# Editing a minibinder against an ASCH domain-containing protein

A histidine, set beside a leucine in a helix, marks the site studied here on an ASCH domain-containing protein from Oscillospiraceae. The sequence shown may be one domain of that protein, and the binder is an 89-residue minibinder. All structures are computed, and every verdict on binding comes from a prediction about the interface, not from a measurement.

Target sequence: MKSVLTSIRPKWCGLIASGKKTIEARKTYPKLPTPFKCYIYCTKDPKLSFWRSKTYAYADDRSHNMYDIRGNGKVIGEFVCDKVDTLFNDSGNLENYMHDILPEILKNTAMCLHEFGAYVGNRGKGKNIYGWHISDVKIYDKPRELRDFGKMRAPQSYMYVEDE

Starting design: MKRKREISKVVKLRSDRLFRQKLRLAATVGSIAEEIRRRGGDDDEFKVYLEVKSGDGVSDEIVNFLISELEKLREEFPLLKEYTIRFRR

The two are predicted to dock like this:
């Protein structure tokens, strides 16, 4: 039985943990039926860290509390992806709908416009951006190591792993 | 004493469709943001020079949109001290 392990930067990990980010924007998706489990590998970042407090989690350049646990470079939790759809395609024929659709995209991905613009610009015209819909978020009390999933290296985007 | 750094970008708006112009400009602002994040240290200050080319000129809506996005960027990055926008045909 297969799941995915996906790399997510600390900022987005914090927004997933708070419930503000309900869609993860991606340029591909795994060949798995939905729902599928996604383990969250929090990447390393020079300025931000993911922190786990007793009852919540967040991203900040330093901990809020002395005993908060840092999650960067580790698997900090999981979610269920219950739907994958086309989030955006810059094909040039949806302008009327983009005035209505773009605010929803920004809200659910928790991206500001220049973050979204940079992401779209890297994709290429006419190619899909997919939305991985996030549900059943579970943030671990203690981060887990990649080797607990049989992996030595983090994925560039995602990789298949065996379900627990 | 701060070290003065510069970022220069030229963006050409090929479409006259407002949505596409906004996306292109947003992508450019996003690349500026990434450059500041990558290059900036505590002792750096950045000035941004942005040239926007459009054969037919740009609307007031595009000008206001770009200023709004750059002001949001300045709020996000205290290292960005000023920016200059130049519109060319």
């Amino acid at each position: 039985m297969k799941s995915v392990l996906t790399s997510i930067r600390p900022k987005w990990c914090g927004l997933i943990a708070s419930g503000k980010k309900t869609i993860e924007a991606r340029k591909t998706y795994p060949k798995l039926p939905t729902p599928f489990k996604c383990y969250i590998y929090c990447t390393k970042d020079p300025k931000l860290s993911f922190w786990r407090s007793k009852t919540y989690a967040y991203a900040d350049d330093r901990s809020h509390n002395m005993y908060d646990i840092r999650g960067n470079g580790k698997v900090i939790g999981e979610f269920v992806c219950d739907k994958v759809d086309t989030l955006f395609n810059d094909s040039g024929n949806l302008e009327n709908y983009m005035h209505d659709i773009l605010p929803e995209i920004l809200k659910n991905t928790a991206m500001c416009l220049h973050e979204f613009g940079a992401y779209v610009g890297n994709r290429g015209k006419g190619k899909n951006i997919y939305g991985w819909h996030i549900s059943d978020v579970k943030i671990y009390d203690k981060p887990r190591e990649l080797r607990d999933f049989g992996k030595m290296r983090a994925p560039q985007s995602y990789m298949y792993v065996e379900d627990e | 004493m701060k070290r003065k750094r510069e970022i220069s970008k030229v963006v050409k708006l090929r479409s006259d469709r407002l949505f596409r112009q906004k996306l292109r400009l947003a992508a450019t602002v996003g690349s500026i943001a990434e450059e500041i994040r990558r290059r900036g240290g505590d002792d750096d200050e950045f000035k941004v020079y942005l040239e926007v080319k459009s054969g037919d000129g740009v609307s007031d809506e595009i000008v206001n949109f770009l200023i709004s996005e750059l002001e949001k960027l300045r709020e996000e990055f205290p290292l960005l001290k000023e920016y200059t926008i130049r519109f060319r045909r």

The histidine is target His114. In the starting model it meets Val29 from the binder's first helix and Glu76 from its second, while neighbouring target Leu113 meets binder Ala26 and Phe65. Binder Phe19 and Leu23 cover a hydrophobic patch around target Phe88, and binder Arg37 and Gly40 reach the target loop from Asp45 to Lys47.

Each round makes two edits to the template, the best design so far, and is judged against it. Edited residues always belong to the binder.

## Round 1: Arg17 to Asn and Ala26 to Leu

With Arg17 to Asn and Ala26 to Leu, the design is less likely to bind, by the model. In the template, Arg17 lies in a loop and only grazes target Glu95, while Ala26, in the first helix, rests against target Leu113. The variant cannot be placed reliably, so its contacts are unknown. Leucine may be too bulky for the space alanine fills, though the loss of a positive charge near target Glu95 could also matter. Neither edit is kept.

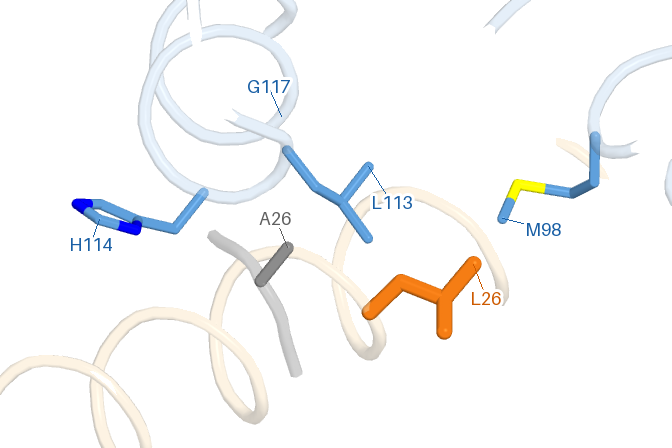
Ala26 to Leu near target Met98, Leu113, His114 and Gly117, with the old side chain in gray, the new one in orange and the target's residues in blue. The close-ups each come from a single predicted structure, whose polar contacts are dashed; the discussion ignores those that don't recur across predictions.

## Round 2: Leu23 to Lys and Leu73 to Phe

Leu23 to Lys and Leu73 to Phe together make binding less likely in the model. Leu23, in the first helix, lies against target Phe88, and Leu73, in the second, brushes target His114. No dependable complex emerges for the variant. Placing a charge against an aromatic patch can carry a desolvation cost, which makes Lys23 a plausible cause, but the larger Phe73 cannot be excluded. The template stands.

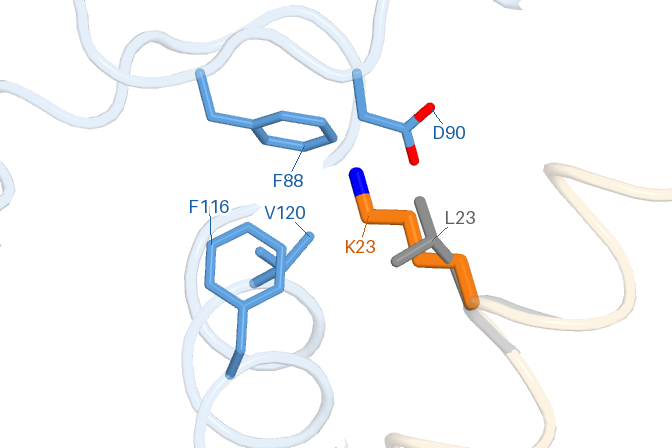
Leu23 to Lys, with the variant laid onto the earlier design's pose, near target Phe88, Asp90, Phe116 and Val120.

## Round 3: Arg17 to His and Glu76 to Val

The model rates the design carrying Arg17 to His and Glu76 to Val as less likely to bind. Arg17 has only its marginal contact with target Glu95 to lose. Glu76 hydrogen bonds to target His114, although it also lies near the like charge of target Glu115. Valine would remove that repulsion, but its side chain cannot form the bond. The variant's position is uncertain, so blaming the lost bond is an inference. Both edits are dropped.

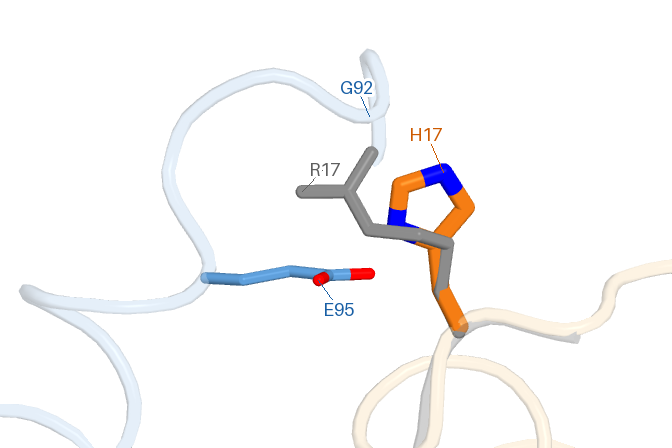
Arg17 to His, with the variant laid onto the earlier design's pose, near target Gly92 and Glu95.

## Round 4: Arg20 to Ser and Glu69 to Leu

After Arg20 to Ser and Glu69 to Leu, predicted binding is less likely. Arg20, in the first helix, forms a salt bridge with target Asp90 while sitting near the positive target Lys125. Glu69, in the second, skims target Leu113 and His114. Serine is too short and uncharged to replace the bridge, but without a trustworthy arrangement for the variant, neither edit can be assigned the loss. The starting design remains the template.

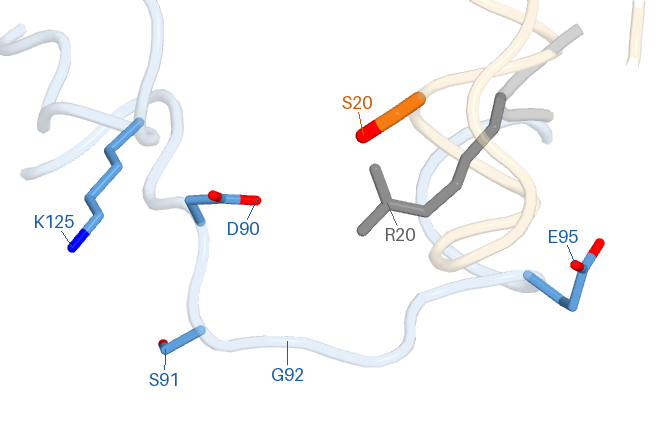
Arg20 to Ser near target Asp90, Ser91, Gly92, Glu95 and Lys125.

## Round 5: Phe19 to Tyr and Arg37 to Tyr

Phe19 to Tyr and Arg37 to Tyr give a design that is far more likely to bind, by the model. Both positions lie in the first helix. Phe19 contacts target Phe88 and Met98, whereas Tyr19 shifts onto target Leu94 and Glu95. Arg37 pairs with target Asp45 but lies close to the like-charged target Arg9. Tyr37 hydrogen bonds to the same aspartate and lays its ring along target Asp45, Pro46 and Lys47.

Tyrosine thus appears to keep a polar link to the loop while adding surface contact and removing a repulsion. Elsewhere, binder Leu23 gains contact with target Met98, and binder Leu73 with target His114. The share due to each tyrosine is unknown, and both enter the template.

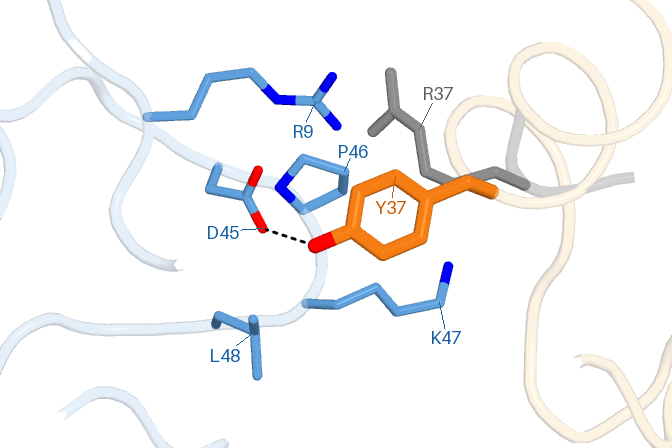
Arg37 to Tyr near target Arg9, Asp45, Pro46, Lys47 and Leu48.

## Round 6: Arg20 to Lys and Ser31 to Arg

Binding becomes more likely, by the model, with Arg20 to Lys and Ser31 to Arg. Arg20 has a salt bridge to target Asp90 and leans on target Leu94, while Lys20 retains only a faint contact with the aspartate. Position 31, further along the first helix, just reaches target Ala118 as either serine or arginine. The edited residues' contacts do not explain the gain, although a new hydrogen bond from binder Arg24 to target Asn122 may contribute. Both edits are carried forward, and the salt bridge appears dispensable in this setting.

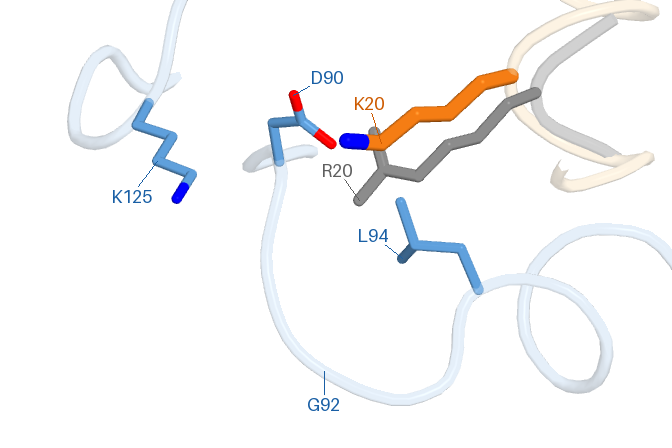
Arg20 to Lys near target Asp90, Gly92, Leu94 and Lys125.

## Round 7: Ala26 to Leu and Gly40 to Ile

Combining Ala26 to Leu with Gly40 to Ile leaves the design far less likely to bind in the prediction. The template has Ala26 against target Leu113, and the backbone of loop residue Gly40 hydrogen bonded to target Lys47. The model finds no convincing placement for the variant. Leucine may crowd the target helix, and branched isoleucine may disfavor a loop shape that glycine allows. The template is unchanged.

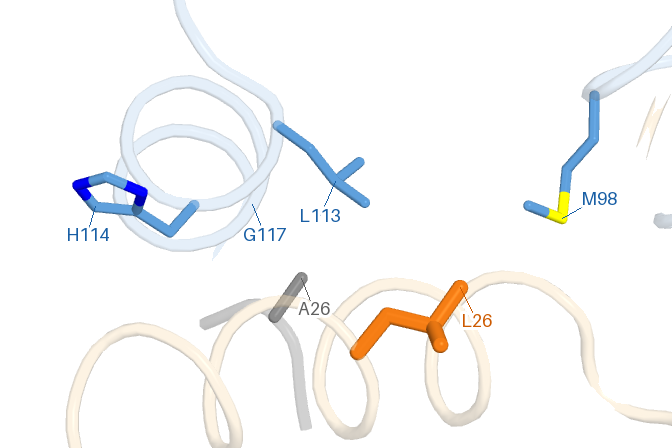
Ala26 to Leu near target Met98, Leu113, His114 and Gly117.

## Round 8: Lys20 to Asn and Arg31 to Tyr

With Lys20 to Asn and Arg31 to Tyr, the design is about as likely to bind as the template, by the model. Asn20 stays at the margin, lightly touching target Asp90 and now Leu94. Tyr31 makes firmer contact with target Ala118 than arginine does, but binder Leu23 loses its contact with target Met98. These changes may cancel, or both positions may simply be tolerant. The edits are not adopted.

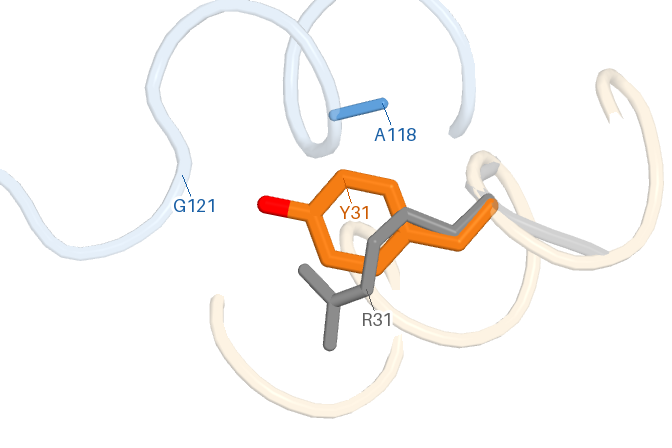
Arg31 to Tyr near target Ala118 and Gly121.

## Round 9: Ala33 to Val and Glu76 to Asp

Ala33 to Val and Glu76 to Asp make the design far less likely to bind, according to the model. In the first helix, Val33 presses against target His114, which alanine only grazes. Asp76 loses the glutamate's hydrogen bond to that histidine and has no consistent contact with the target. The bond from binder Arg24 to target Asn122 also disappears.

Aspartate has the same charge as glutamate but is one carbon shorter, which suggests that reach matters here. That fits the result with Val76, although Val33 may also crowd the histidine. Neither edit is retained.

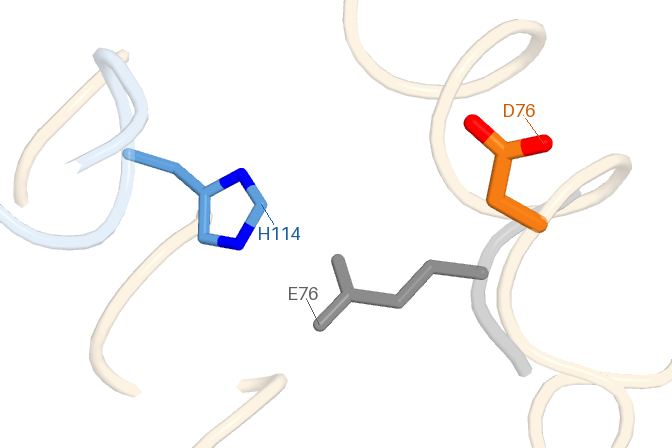
Glu76 to Asp near target His114.

## Round 10: Gln21 to Asn and Glu69 to Leu

The design with Gln21 to Asn and Glu69 to Leu is more likely to bind, by the model. Position 21, in the first helix, has no lasting target contact before or after. Leu69 settles against target Leu113, replacing a glancing contact from a charged residue with a hydrophobic pairing. Binder Tyr19 now touches and hydrogen bonds to target His99, and binder Leu23 gains target Leu94. Binder Arg24 loses its bond to target Asn122, and binder Ala27 loosens from target Gly117.

Leu69 offers the more direct explanation, but it is not isolated, and it accompanies a loss in round 4 with a different partner and template. Both edits join the template.

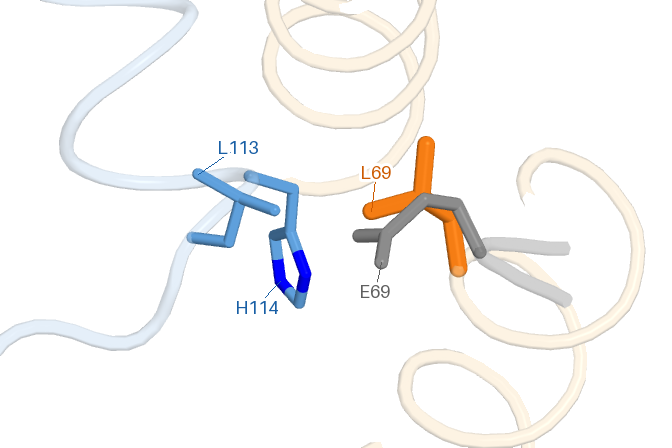
Glu69 to Leu near target Leu113 and His114.

## Round 11: Arg31 to Ser and Tyr37 to Arg

Arg31 to Ser and Tyr37 to Arg restore two starting residues, and modelled binding is far less likely. Arg31 only brushes target Ala118 and Asn122, whereas Tyr37 has its hydrogen bond to target Asp45 and its ring along the loop. The variant has no well-defined position on the target. Losing the ring and returning a positive charge near target Arg9 is the more plausible cause, though Ser31 may contribute. The template is kept.

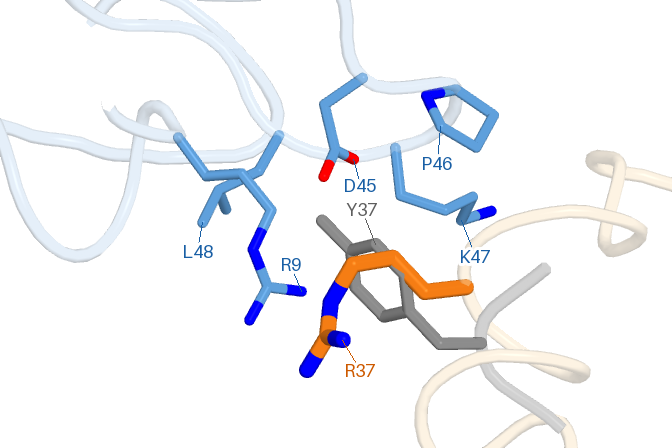
Tyr37 to Arg near target Arg9, Asp45, Pro46, Lys47 and Leu48.

## Round 12: Tyr19 to Asn and Arg31 to Gln

By the model, Tyr19 to Asn with Arg31 to Gln is far less likely to bind. Tyr19 spans target Leu94, Glu95, Met98 and His99 and hydrogen bonds to the histidine. Asn19 keeps only target Leu94 and Met98. Gln31 stays peripheral, grazing target Ala118 but no longer Asn122. The larger change in contacts is at position 19, where a short amide probably cannot match the area and reach of tyrosine. Both edits are discarded.

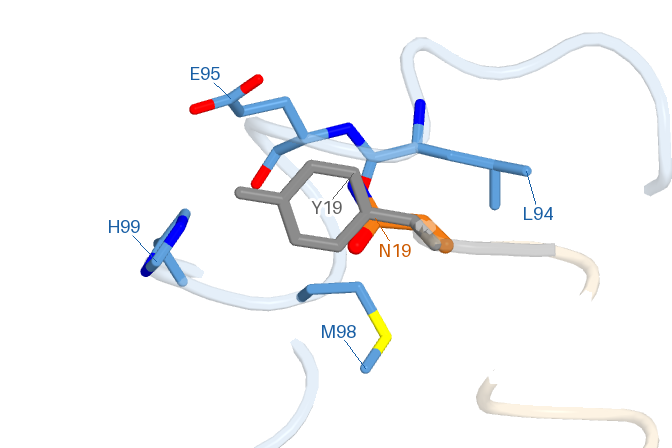
Tyr19 to Asn near target Leu94, Glu95, Met98 and His99.

## Round 13: Arg31 to Lys and Tyr37 to Glu

The pairing of Arg31 to Lys and Tyr37 to Glu is far less likely to bind in the model. Lysine preserves the charge at the marginal position 31. Glutamate removes the ring from the target loop and would put a negative charge near target Asp45, the tyrosine's hydrogen-bond partner. No reliable complex is available to confirm this. Together with round 11, the result suggests that this mixed-charge patch prefers a neutral aromatic residue to either charge. The template carries over.

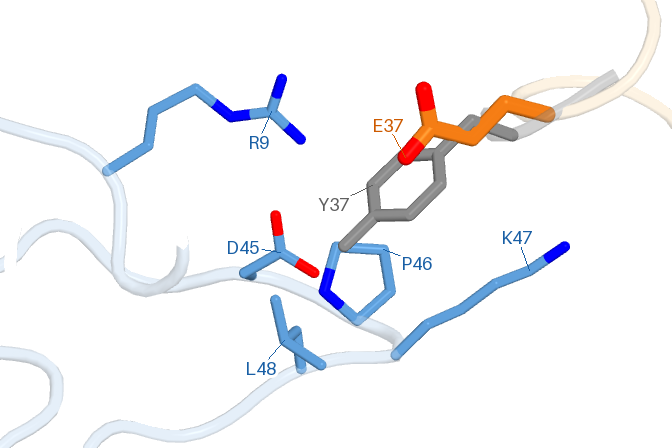
Tyr37 to Glu near target Arg9, Asp45, Pro46, Lys47 and Leu48.

## Round 14: Ala26 to Leu and Leu79 to Met

Ala26 to Leu and Leu79 to Met yield a design the model considers far less likely to bind. Ala26 sits against target Leu113, and loop residue Leu79 makes only a slight contact with target Lys47. The variant's placement is unresolved. Leu26 has now accompanied a loss with three different partners, here a conservative one, which supports the inference that the position has little spare room. Neither edit is taken up.

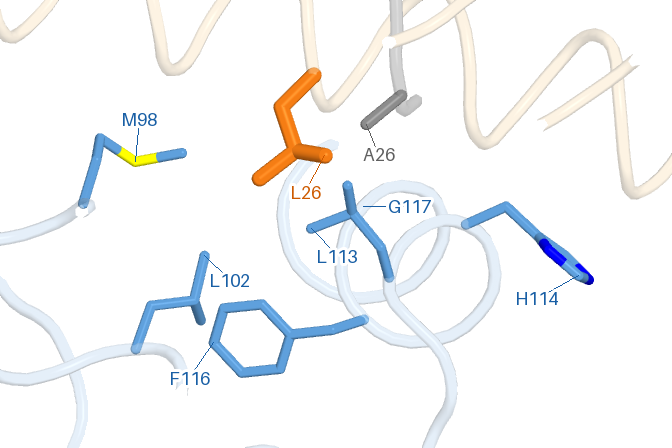
Ala26 to Leu near target Met98, Leu102, Leu113, His114, Phe116 and Gly117.

## Round 15: Lys20 to Gln and Ala27 to Thr

With Lys20 to Gln and Ala27 to Thr, predicted binding is far less likely. Lys20 grazes target Leu94, and Gln20 adds faint contacts with target Asp90, Gly92 and Lys125. Ala27, in the first helix, skims target Gly117, Ala118 and Gly121. Thr27 hydrogen bonds to the backbone of target Gly117 and rests on target Gly121, while binder Arg17 comes near the like-charged target Lys125.

The added contacts do not account for the loss. The new repulsion may matter, or threonine may disturb the close approach of the two helices. The template stays as it is.

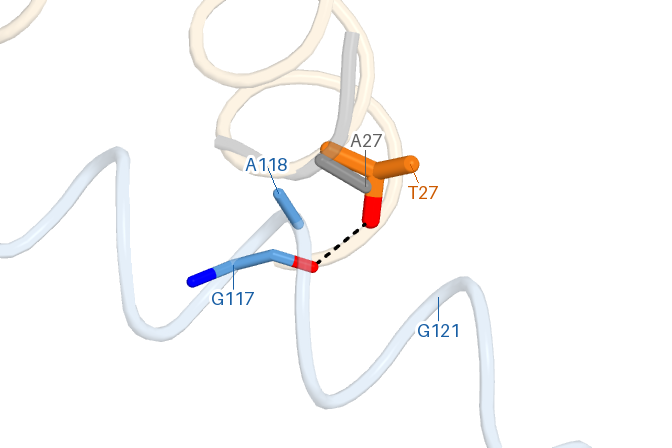
Ala27 to Thr near target Gly117, Ala118 and Gly121.

## The final design

The best design overall comes from round 10 and is far more likely to bind than the starting design, by the model, with a confidently predicted interface. It carries Phe19 to Tyr, Arg20 to Lys, Gln21 to Asn, Ser31 to Arg, Arg37 to Tyr and Glu69 to Leu.

Final sequence: MKRKREISKVVKLRSDRLYKNKLRLAATVGRIAEEIYRRGGDDDEFKVYLEVKSGDGVSDEIVNFLISLLEKLREEFPLLKEYTIRFRR

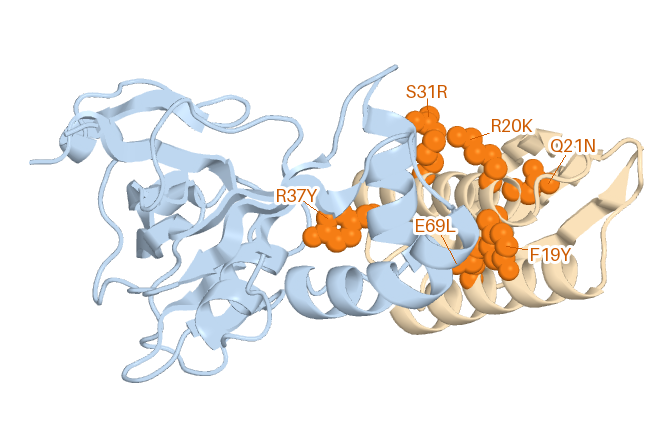
The whole final complex, with the target in pale blue, the binder in pale orange and the side chains that differ from the start as orange spheres.

## What the target wants from a binder

The predictions favor a tyrosine at each end of the binder's main contact helix. Tyr19 covers the target helix from Leu94 to His99 and bonds to His99, while Tyr37 lies along the target loop from Asp45 to Lys47 and bonds to Asp45. Between them, the favored surface is largely hydrophobic: binder Leu23 meets target Phe88, Leu94 and Met98, binder Ala26, Phe65 and Leu69 surround target Leu113, and binder Val29 meets target His114.

The favored polar contacts include a glutamate at binder position 76, long enough to reach target His114, and the backbone of binder Gly40 at target Lys47. Binder Glu34 also pairs with target Arg9, and binder Lys22 lies against target Met98, though neither is tested by an edit. Binder positions 20 and 31 are peripheral and appear to accept some variety.

Because edits come in pairs, each preference remains an inference. With that caveat, the predictions favor keeping binder positions 26 and 27 small, and avoiding a charge at 23 or 37, a short side chain at 19 or 76, and a branched residue in place of Gly40.